The binder covers a patch of 7,8-dihydroneopterin aldolase, from Gammaproteobacteria, where a short tryptophan-bearing helix, neighboring strands and a proline-containing loop lie together. It is a 94-residue minibinder that meets this surface with its first and third helices. All structures and binding outcomes here are computed predictions, and none comes from an experiment.

Target sequence: MDKLQIAGLRVSAVIGVHAWERQLRQPLLIDLSLEMDATAAAASDQIDDALDYGAVARRVTELIETSSFQLIETLAESIASTVLDEFAPASITVKIDKPGAVPRAQGVSIEIKRS

Starting binder sequence: SPENENKKEWFTIGANVLIQAAKELKKRAKKLGDKKTEKALKKTIKLLKRVKVMVAEVRDDALAQARFDKIARILIRVMDFLDAAFDKLEALAQ

Backbone model:
């Protein structure tokens, strides 16, 4: 399986379990990796045969910006199911970094893979 | 080091998030007439602004980790205070 990666997508979201987090947007860093077969697109050089990574990035951005989940696990699951349903890759890996969430660490992150 | 530069960025982001939260809670405390909480939140915002300066001043030397540890302890205490302030203001709003 070939991989298409969208790395370093920065989106502001309402996210977190602290009550004061429900009232503000915080930056998240998103990495997406999509398993797919690139053979048809490579053979035809036609956009219609390719997985539209621009559309994926726009859809994921919209989902995150309109969400209000408490857990990054829940947000990651929502992203994965949405991309699988609407773009049908063979699989998706979603990584979400929440910077500054644990002061003694650079941040907290979740990485999930769904197919 | 790239690691220390990443820590400086992440601590700055964390402090800015807490400043935003403290400003919103301060506005609510003022609206509800809770002068004690409003005053404490003003002090918290000043403390967080000093934390941002402390982050910027961390040099890439042997003392960097100790300075980051101090900054982390301050931010943890601020987070605990904001949780308590939010709960107090919610109770007053009822």
């Amino acid at each position: 399986m070939d991989k298409l990666q969208i790395a370093g997508l920065r989106v502001s979201a309402v996210i977190g379990v602290h009550a004061w987090e429900r009232q503000l947007r915080q930056p998240l860093l998103i990495d997406l990796s999509l398993e797919m077969d690139a053979t048809a697109a490579a053979a035809s050089d036609q956009i219609d045969d390719a997985l539209d990574y621009g559309a994926v990035a726009r859809r994921v951005t919209e989902l995150i910006e309109t969400s209000s989940f408490q857990l990054i696990e829940t947000l990651a699951e929502s992203i994965a199911s949405t991309v699988l349903d609407e773009f049908a890759p063979a699989s998706i890996t979603v990584k979400i970094d929440k910077p500054g969430a644990v002061p003694r660490a650079q941040g907290v992150s979740i990485e999930i893979k769904r197919s | 080091s790239p690691e220390n530069e990443n820590k400086k960025e992440w601590f700055t982001i964390g402090a800015n998030v807490l400043i935003q939260a403290a400003k919103e809670l301060k506005k609510r405390a003022k609206k509800l007439g809770d002068k004690k909480t409003e005053k404490a939140l003003k002090k918290t915002i000043k403390l967080l602004k000093r934390v941002k300066v402390m982050v910027a001043e961390v040099r890439d030397d042997a003392l960097a980790q100790a300075r980051f540890d101090k900054i982390a302890r301050i931010l943890i205490r601020v987070m605990d205070f904001l949780d308590a302030a939010f709960d107090k203001l919610e109770a007053l709003a009822q």

Each step alters the running best, which at first is the starting binder.

Problem: Binder Q20, in helix 1, rests against target L24. What does Q20->Y do?

Solution: The variant is predicted to bind far worse and is set aside. It has no reliable placement on the target, so contacts cannot explain the loss, though a rigid ring may fit poorly where the flexible glutamine lies.

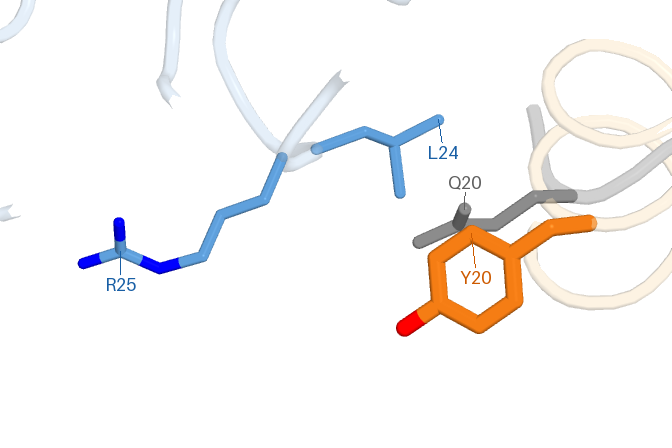
Q20->Y near target L24 and R25, with the old side chain in gray, the new one in orange and target residues in blue. Each close-up shows one of several predicted models, with close polar atoms joined by dashes; the text counts only contacts that most of the models share.

Problem: Binder E3, early in helix 1, only grazes target Q106. How does the shorter acid of E3->D fare?

Solution: The prediction is essentially unchanged, and the running best keeps E3. Aspartate grazes Q106 too, which suggests that the length of this side chain matters little.

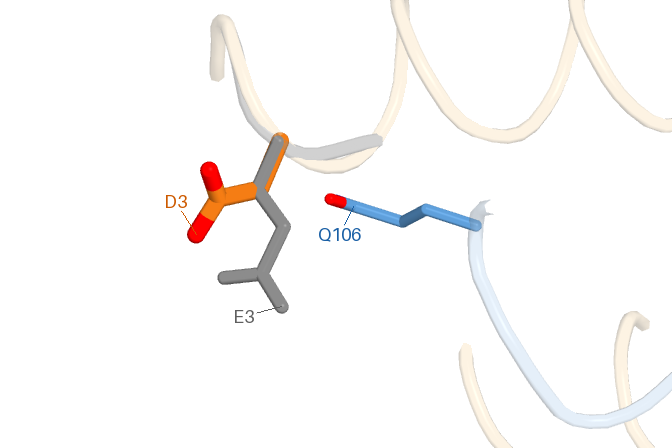
E3->D beside target Q106.

Problem: Binder D83, in helix 3, hydrogen-bonds to target H18 and W20 and also lies against H18. What follows from D83->L?

Solution: This change is expected to reduce affinity greatly, so D83 stays. No dependable bound arrangement emerges. Leucine is similar in shape to aspartate but its side chain cannot accept hydrogen bonds, a likely cause of the loss.

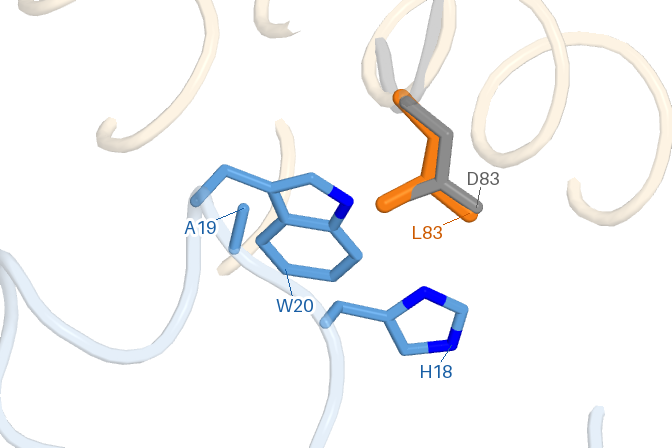
D83->L laid onto the earlier design's pose, with target H18, A19 and W20.

Problem: In binder helix 3, D69 brushes target R104, while A72 sits against target P103 and R104. What happens with D69->F and A72->V together?

Solution: The pair comes out behind in the prediction and is dropped. The binder's position becomes uncertain. Added bulk or the loss of an acid near the arginine could be responsible, but the two changes cannot be judged separately.

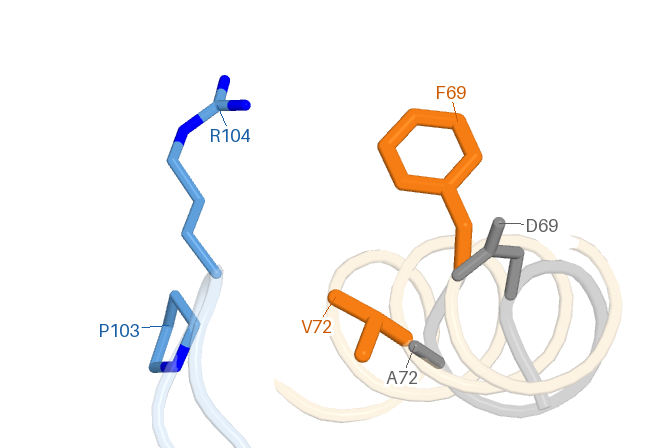
D69->F and A72->V with target P103 and R104.

Problem: Binder E9, in helix 1, makes marginal contact with target R10. Does E9->D matter?

Solution: It underperforms in silico, and E9 remains. With no trustworthy pose and so little contact to begin with, the cause is unclear. Aspartate's shorter reach and weaker preference for helices are both possibilities.

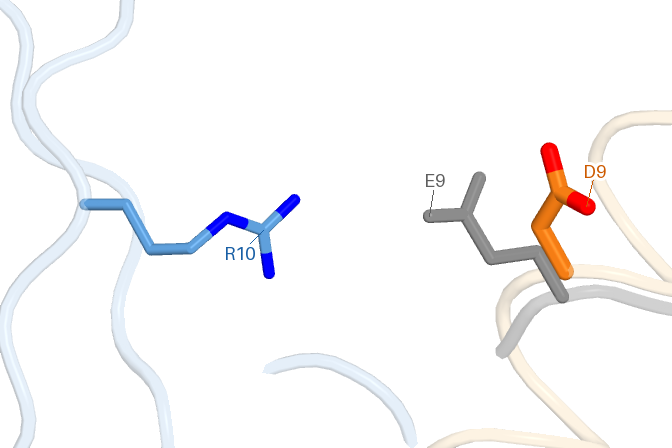
E9->D beside target R10.

Problem: Binder K7, in helix 1, lightly touches target Q106. What comes of K7->R?

Solution: The variant is predicted to bind far better and becomes the running best. R7 hydrogen-bonds to the backbone of target P103 and R104. Since the charge is the same, the gain probably comes from arginine's longer reach and broad guanidinium group, which suits the carbonyl oxygens of a loop.

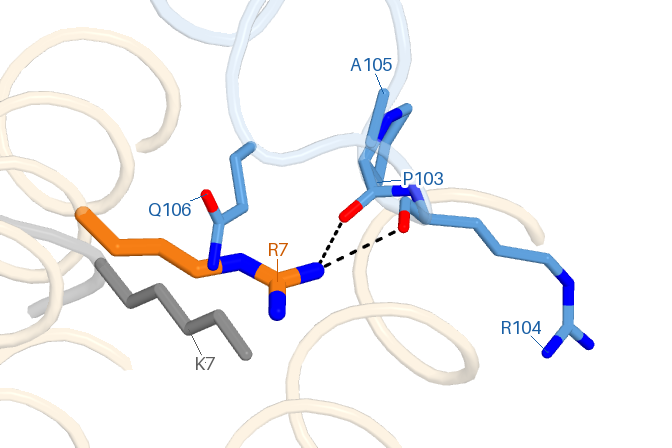
K7->R with target P103, R104, A105 and Q106.

Problem: Binder V17, in helix 1, lies against target Q26. How does V17->Y compare?

Solution: It comes out far behind in the prediction, so valine is retained. The tyrosine reaches target W20 and E21 as well as Q26. Touching more residues need not mean fitting better, and the ring may be too large for this space.

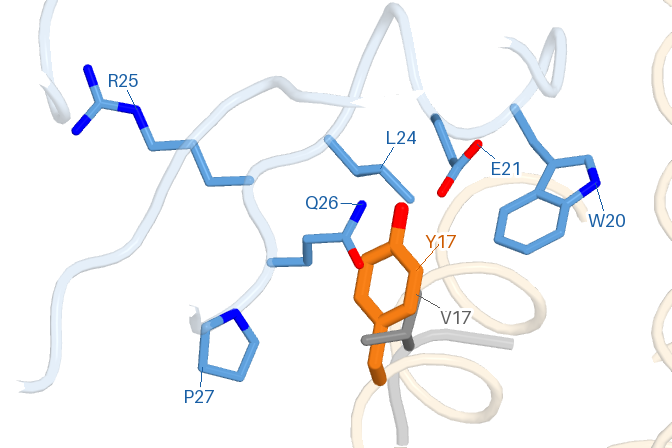
V17->Y among target W20, E21, L24, R25, Q26 and P27.

Problem: Binder L18, in helix 1, leans on target W20. What is the effect of L18->E?

Solution: The change is predicted to destabilize the complex and is not kept. Glutamate scarcely meets W20. Binder F86 gains contact with that tryptophan, while binder M79 loses target H18. A charged group is probably a poor substitute for leucine against the indole ring.

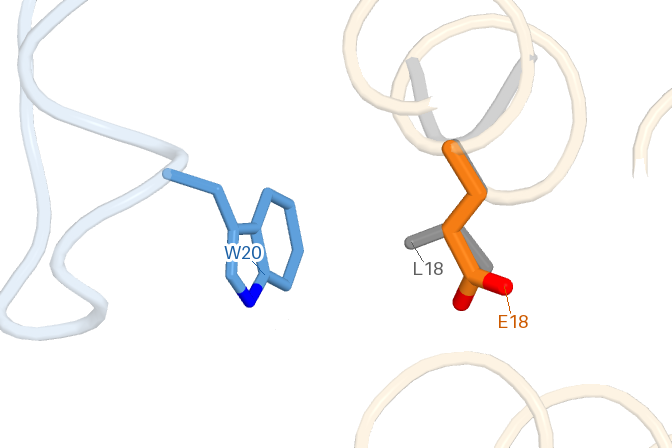
L18->E beside target W20.

Problem: Binder I13, in helix 1, nestles against target P27 and P99. Where does I13->Y leave the design?

Solution: A large drop in affinity is expected, and I13 stays. Tyrosine hydrogen-bonds to target R10 and still meets P99, but gives up P27. Binder W10 trades target L29 for K98, and binder F86 picks up target W20. The new hydrogen bond apparently cannot replace a compact fit against the prolines.

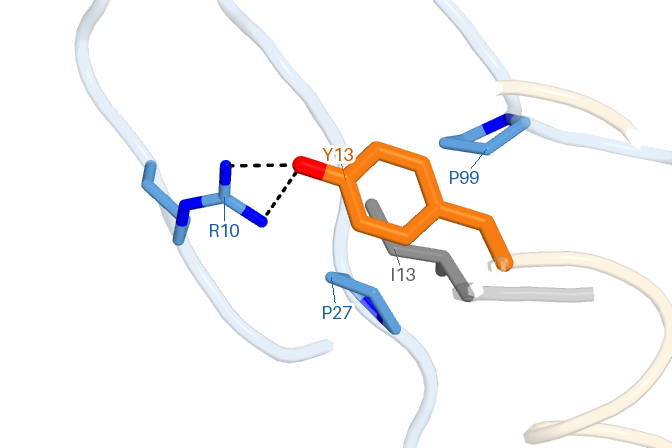
I13->Y with target R10, P27 and P99.

Problem: In the running best, I76 of binder helix 3 contacts target P103 and R104. What does its isomer do in I76->L?

Solution: The two designs come out about level in silico, so I76 is kept. Leucine meets the same residues, suggesting that either branching pattern serves here.

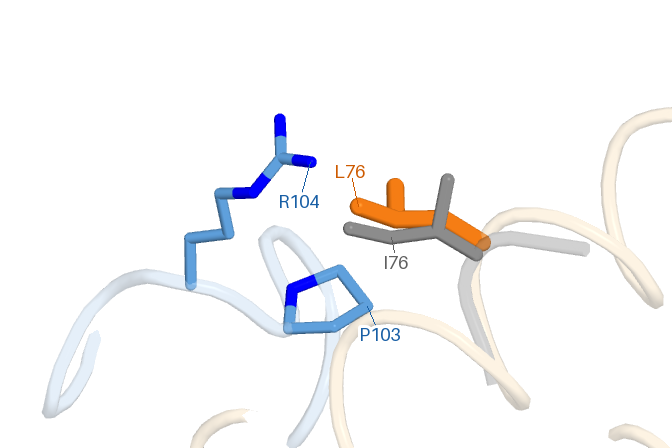
I76->L with target P103 and R104.

Problem: Binder W10, in helix 1, now spreads over target L29, D97, P99 and G107. What results from W10->Q?

Solution: This change is expected to enhance affinity, and it joins R7 in the running best. Q10 lies against target P99 and Q106 and hydrogen-bonds to the backbone of G100. Binder N6 gains a bond to the backbone of target Q106, while binder R7 loses its bond to target R104. A slim amide able to pair with the loop's backbone may suit this spot better than a broad ring.

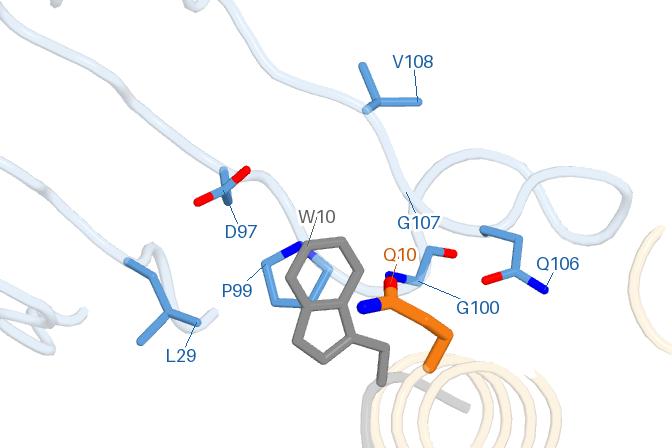
W10->Q among target L29, D97, P99, G100, Q106, G107 and V108.

Problem: Binder F11, in helix 1, rests on target P103. How does F11->K turn out?

Solution: Predicted binding is about the same, and the running best does not change. Lysine hydrogen-bonds to the backbone of P103, which may roughly offset the lost ring contact.

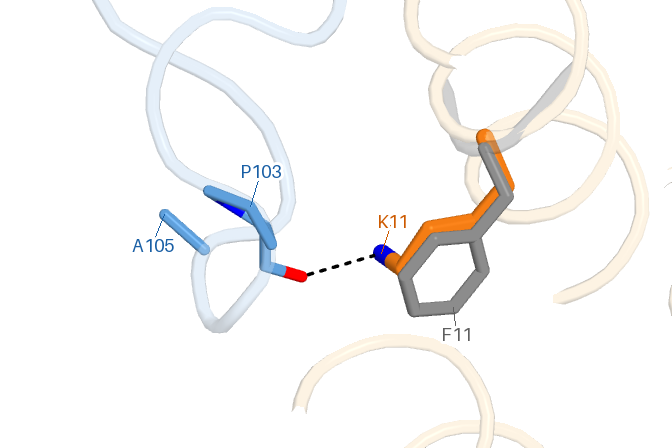
F11->K with target P103 and A105.

Problem: Binder I76 still sits against target P103 and R104. What about the smaller, more polar side chain of I76->T?

Solution: The variant is predicted to bind worse and is discarded. Threonine only skims P103 and no longer lies against R104. Given that leucine is tolerated, the position seems to need a nonpolar side chain long enough to reach the loop.

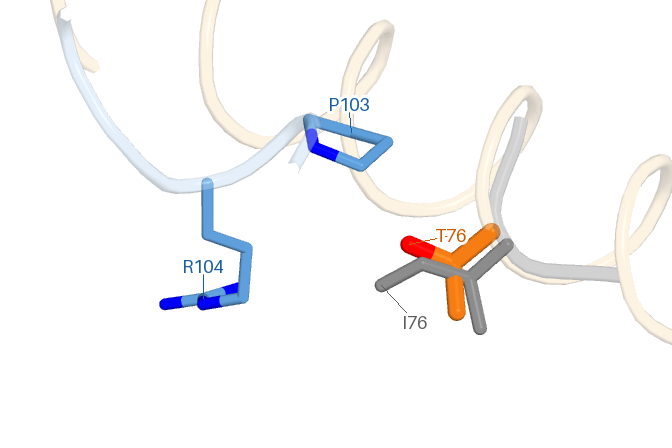
I76->T with target P103 and R104.

Problem: Binder Q20 touches target L24, and M79 in binder helix 3 contacts target H18, W20 and P103. What do Q20->K and M79->H do together?

Solution: They underperform by a wide margin in silico, and neither is carried forward. K20 still touches L24, but H79 retains only W20, which binder F86 now also meets. Losing methionine's flexible bridge across the site is a plausible cause, although this step does not isolate it from the lysine.

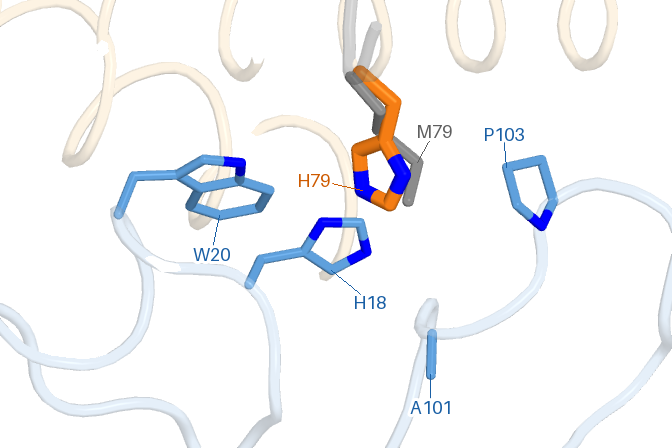
M79->H with target H18, W20, A101 and P103.

Problem: Binder D83 continues to hydrogen-bond to target H18 and W20. How does the running best respond to D83->V?

Solution: Valine is predicted to destabilize the complex severely, so aspartate stays. As with leucine, the binder cannot be placed with confidence. Both results point to a need for the polar bonds at this position.

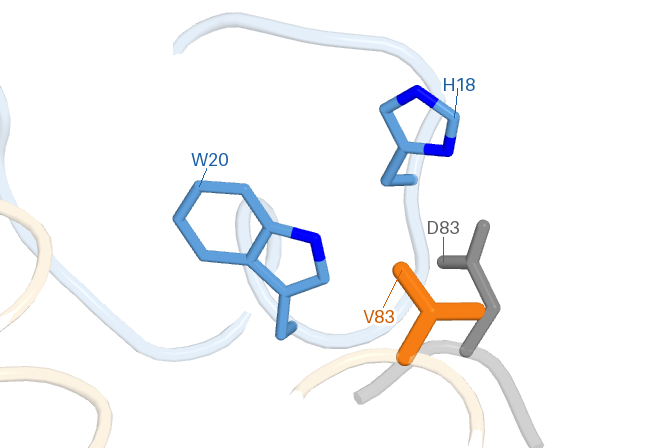
D83->V with target H18 and W20.

Problem: Binder F11 lies on target P103, while binder E24, farther along helix 1, has no consistent target contact. What is the outcome of F11->Q with E24->N?

Solution: The pair comes out ahead in the prediction, and both changes enter the running best. Q11 hydrogen-bonds to the backbone of target P103, and N24 to that of target Q23. Binder Q10 adds a bond to the backbone of target Q106, and binder V17 gains contact with target L24. The added backbone bonds may help collectively, but neither change can take the credit alone. Lysine at position 11 also bonds to P103, without a predicted gain.

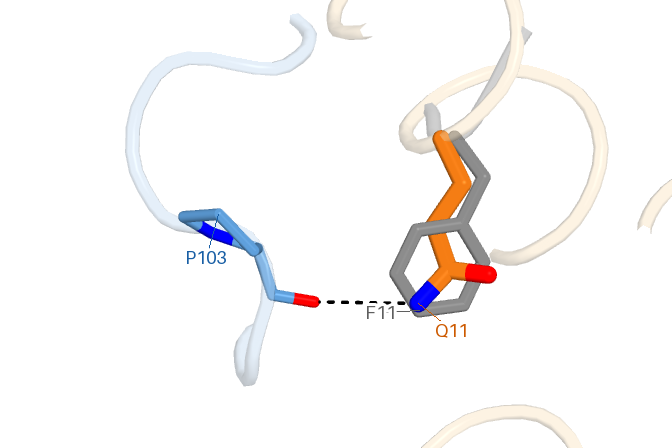
F11->Q beside target P103.

Problem: Binder G14, in helix 1, is just within reach of target G100. What happens when G14->N adds a side chain?

Solution: The change is expected to reduce affinity, and glycine is kept. N14 presses against G100 and hydrogen-bonds to its backbone, but binder R7 loses its bond to target P103. The added bulk may shift the helix against the loop and cost more than it brings.

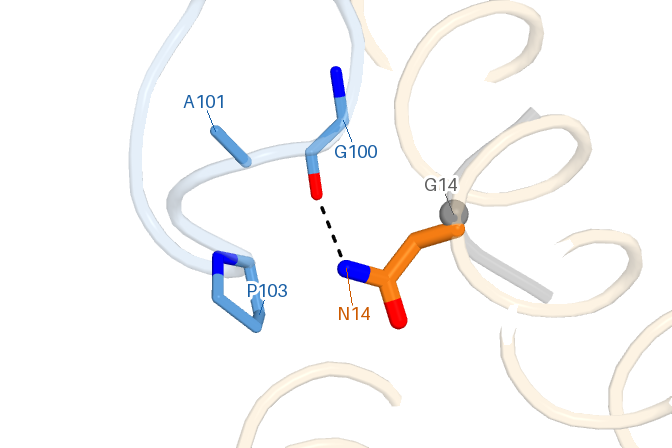
G14->N with target G100, A101 and P103.

The best design overall carries K7->R, W10->Q, F11->Q and E24->N. It is predicted to bind far better than the start, with a confidently modelled interface.

Final binder sequence: SPENENRKEQQTIGANVLIQAAKNLKKRAKKLGDKKTEKALKKTIKLLKRVKVMVAEVRDDALAQARFDKIARILIRVMDFLDAAFDKLEALAQ

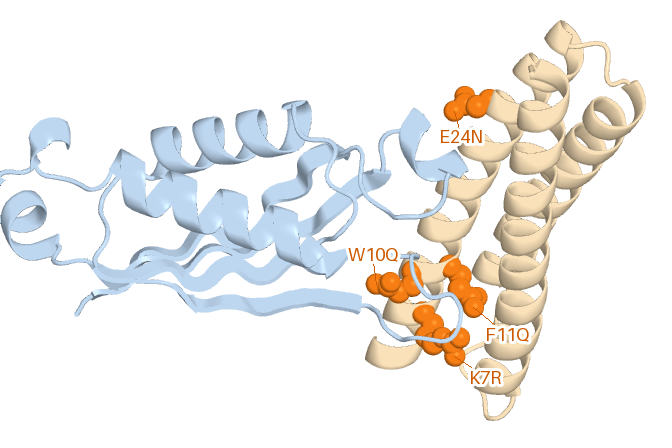
The whole final complex, with the target in pale blue, the binder in pale orange and side chains that differ from the start as orange spheres.

Along the target loop from P99 to Q106, the predictions favor binder side chains that hydrogen-bond to the backbone. Arginine at position 7 and glutamine at 10 have the clearest support, with binder E3 and N6 also bonding to target Q106. Binder Q11 and N24 are favored as a pair, the latter reaching the backbone of target Q23. On helix 3, the predictions strongly favor keeping aspartate at 83 to bond with target H18 and W20.

Between these polar contacts, they favor nonpolar side chains of moderate size: binder I13 against target P27 and P99, V17 against target L24 and Q26, L18 against target W20, isoleucine or leucine at 76 against target P103 and R104, and probably M79 spanning the site. They disfavor tyrosine at binder positions 13, 17 and 20, a shorter acid at 9, asparagine in place of G14, glutamate at 18, threonine at 76, the bulkier pair at 69 and 72, and nonpolar replacements for D83.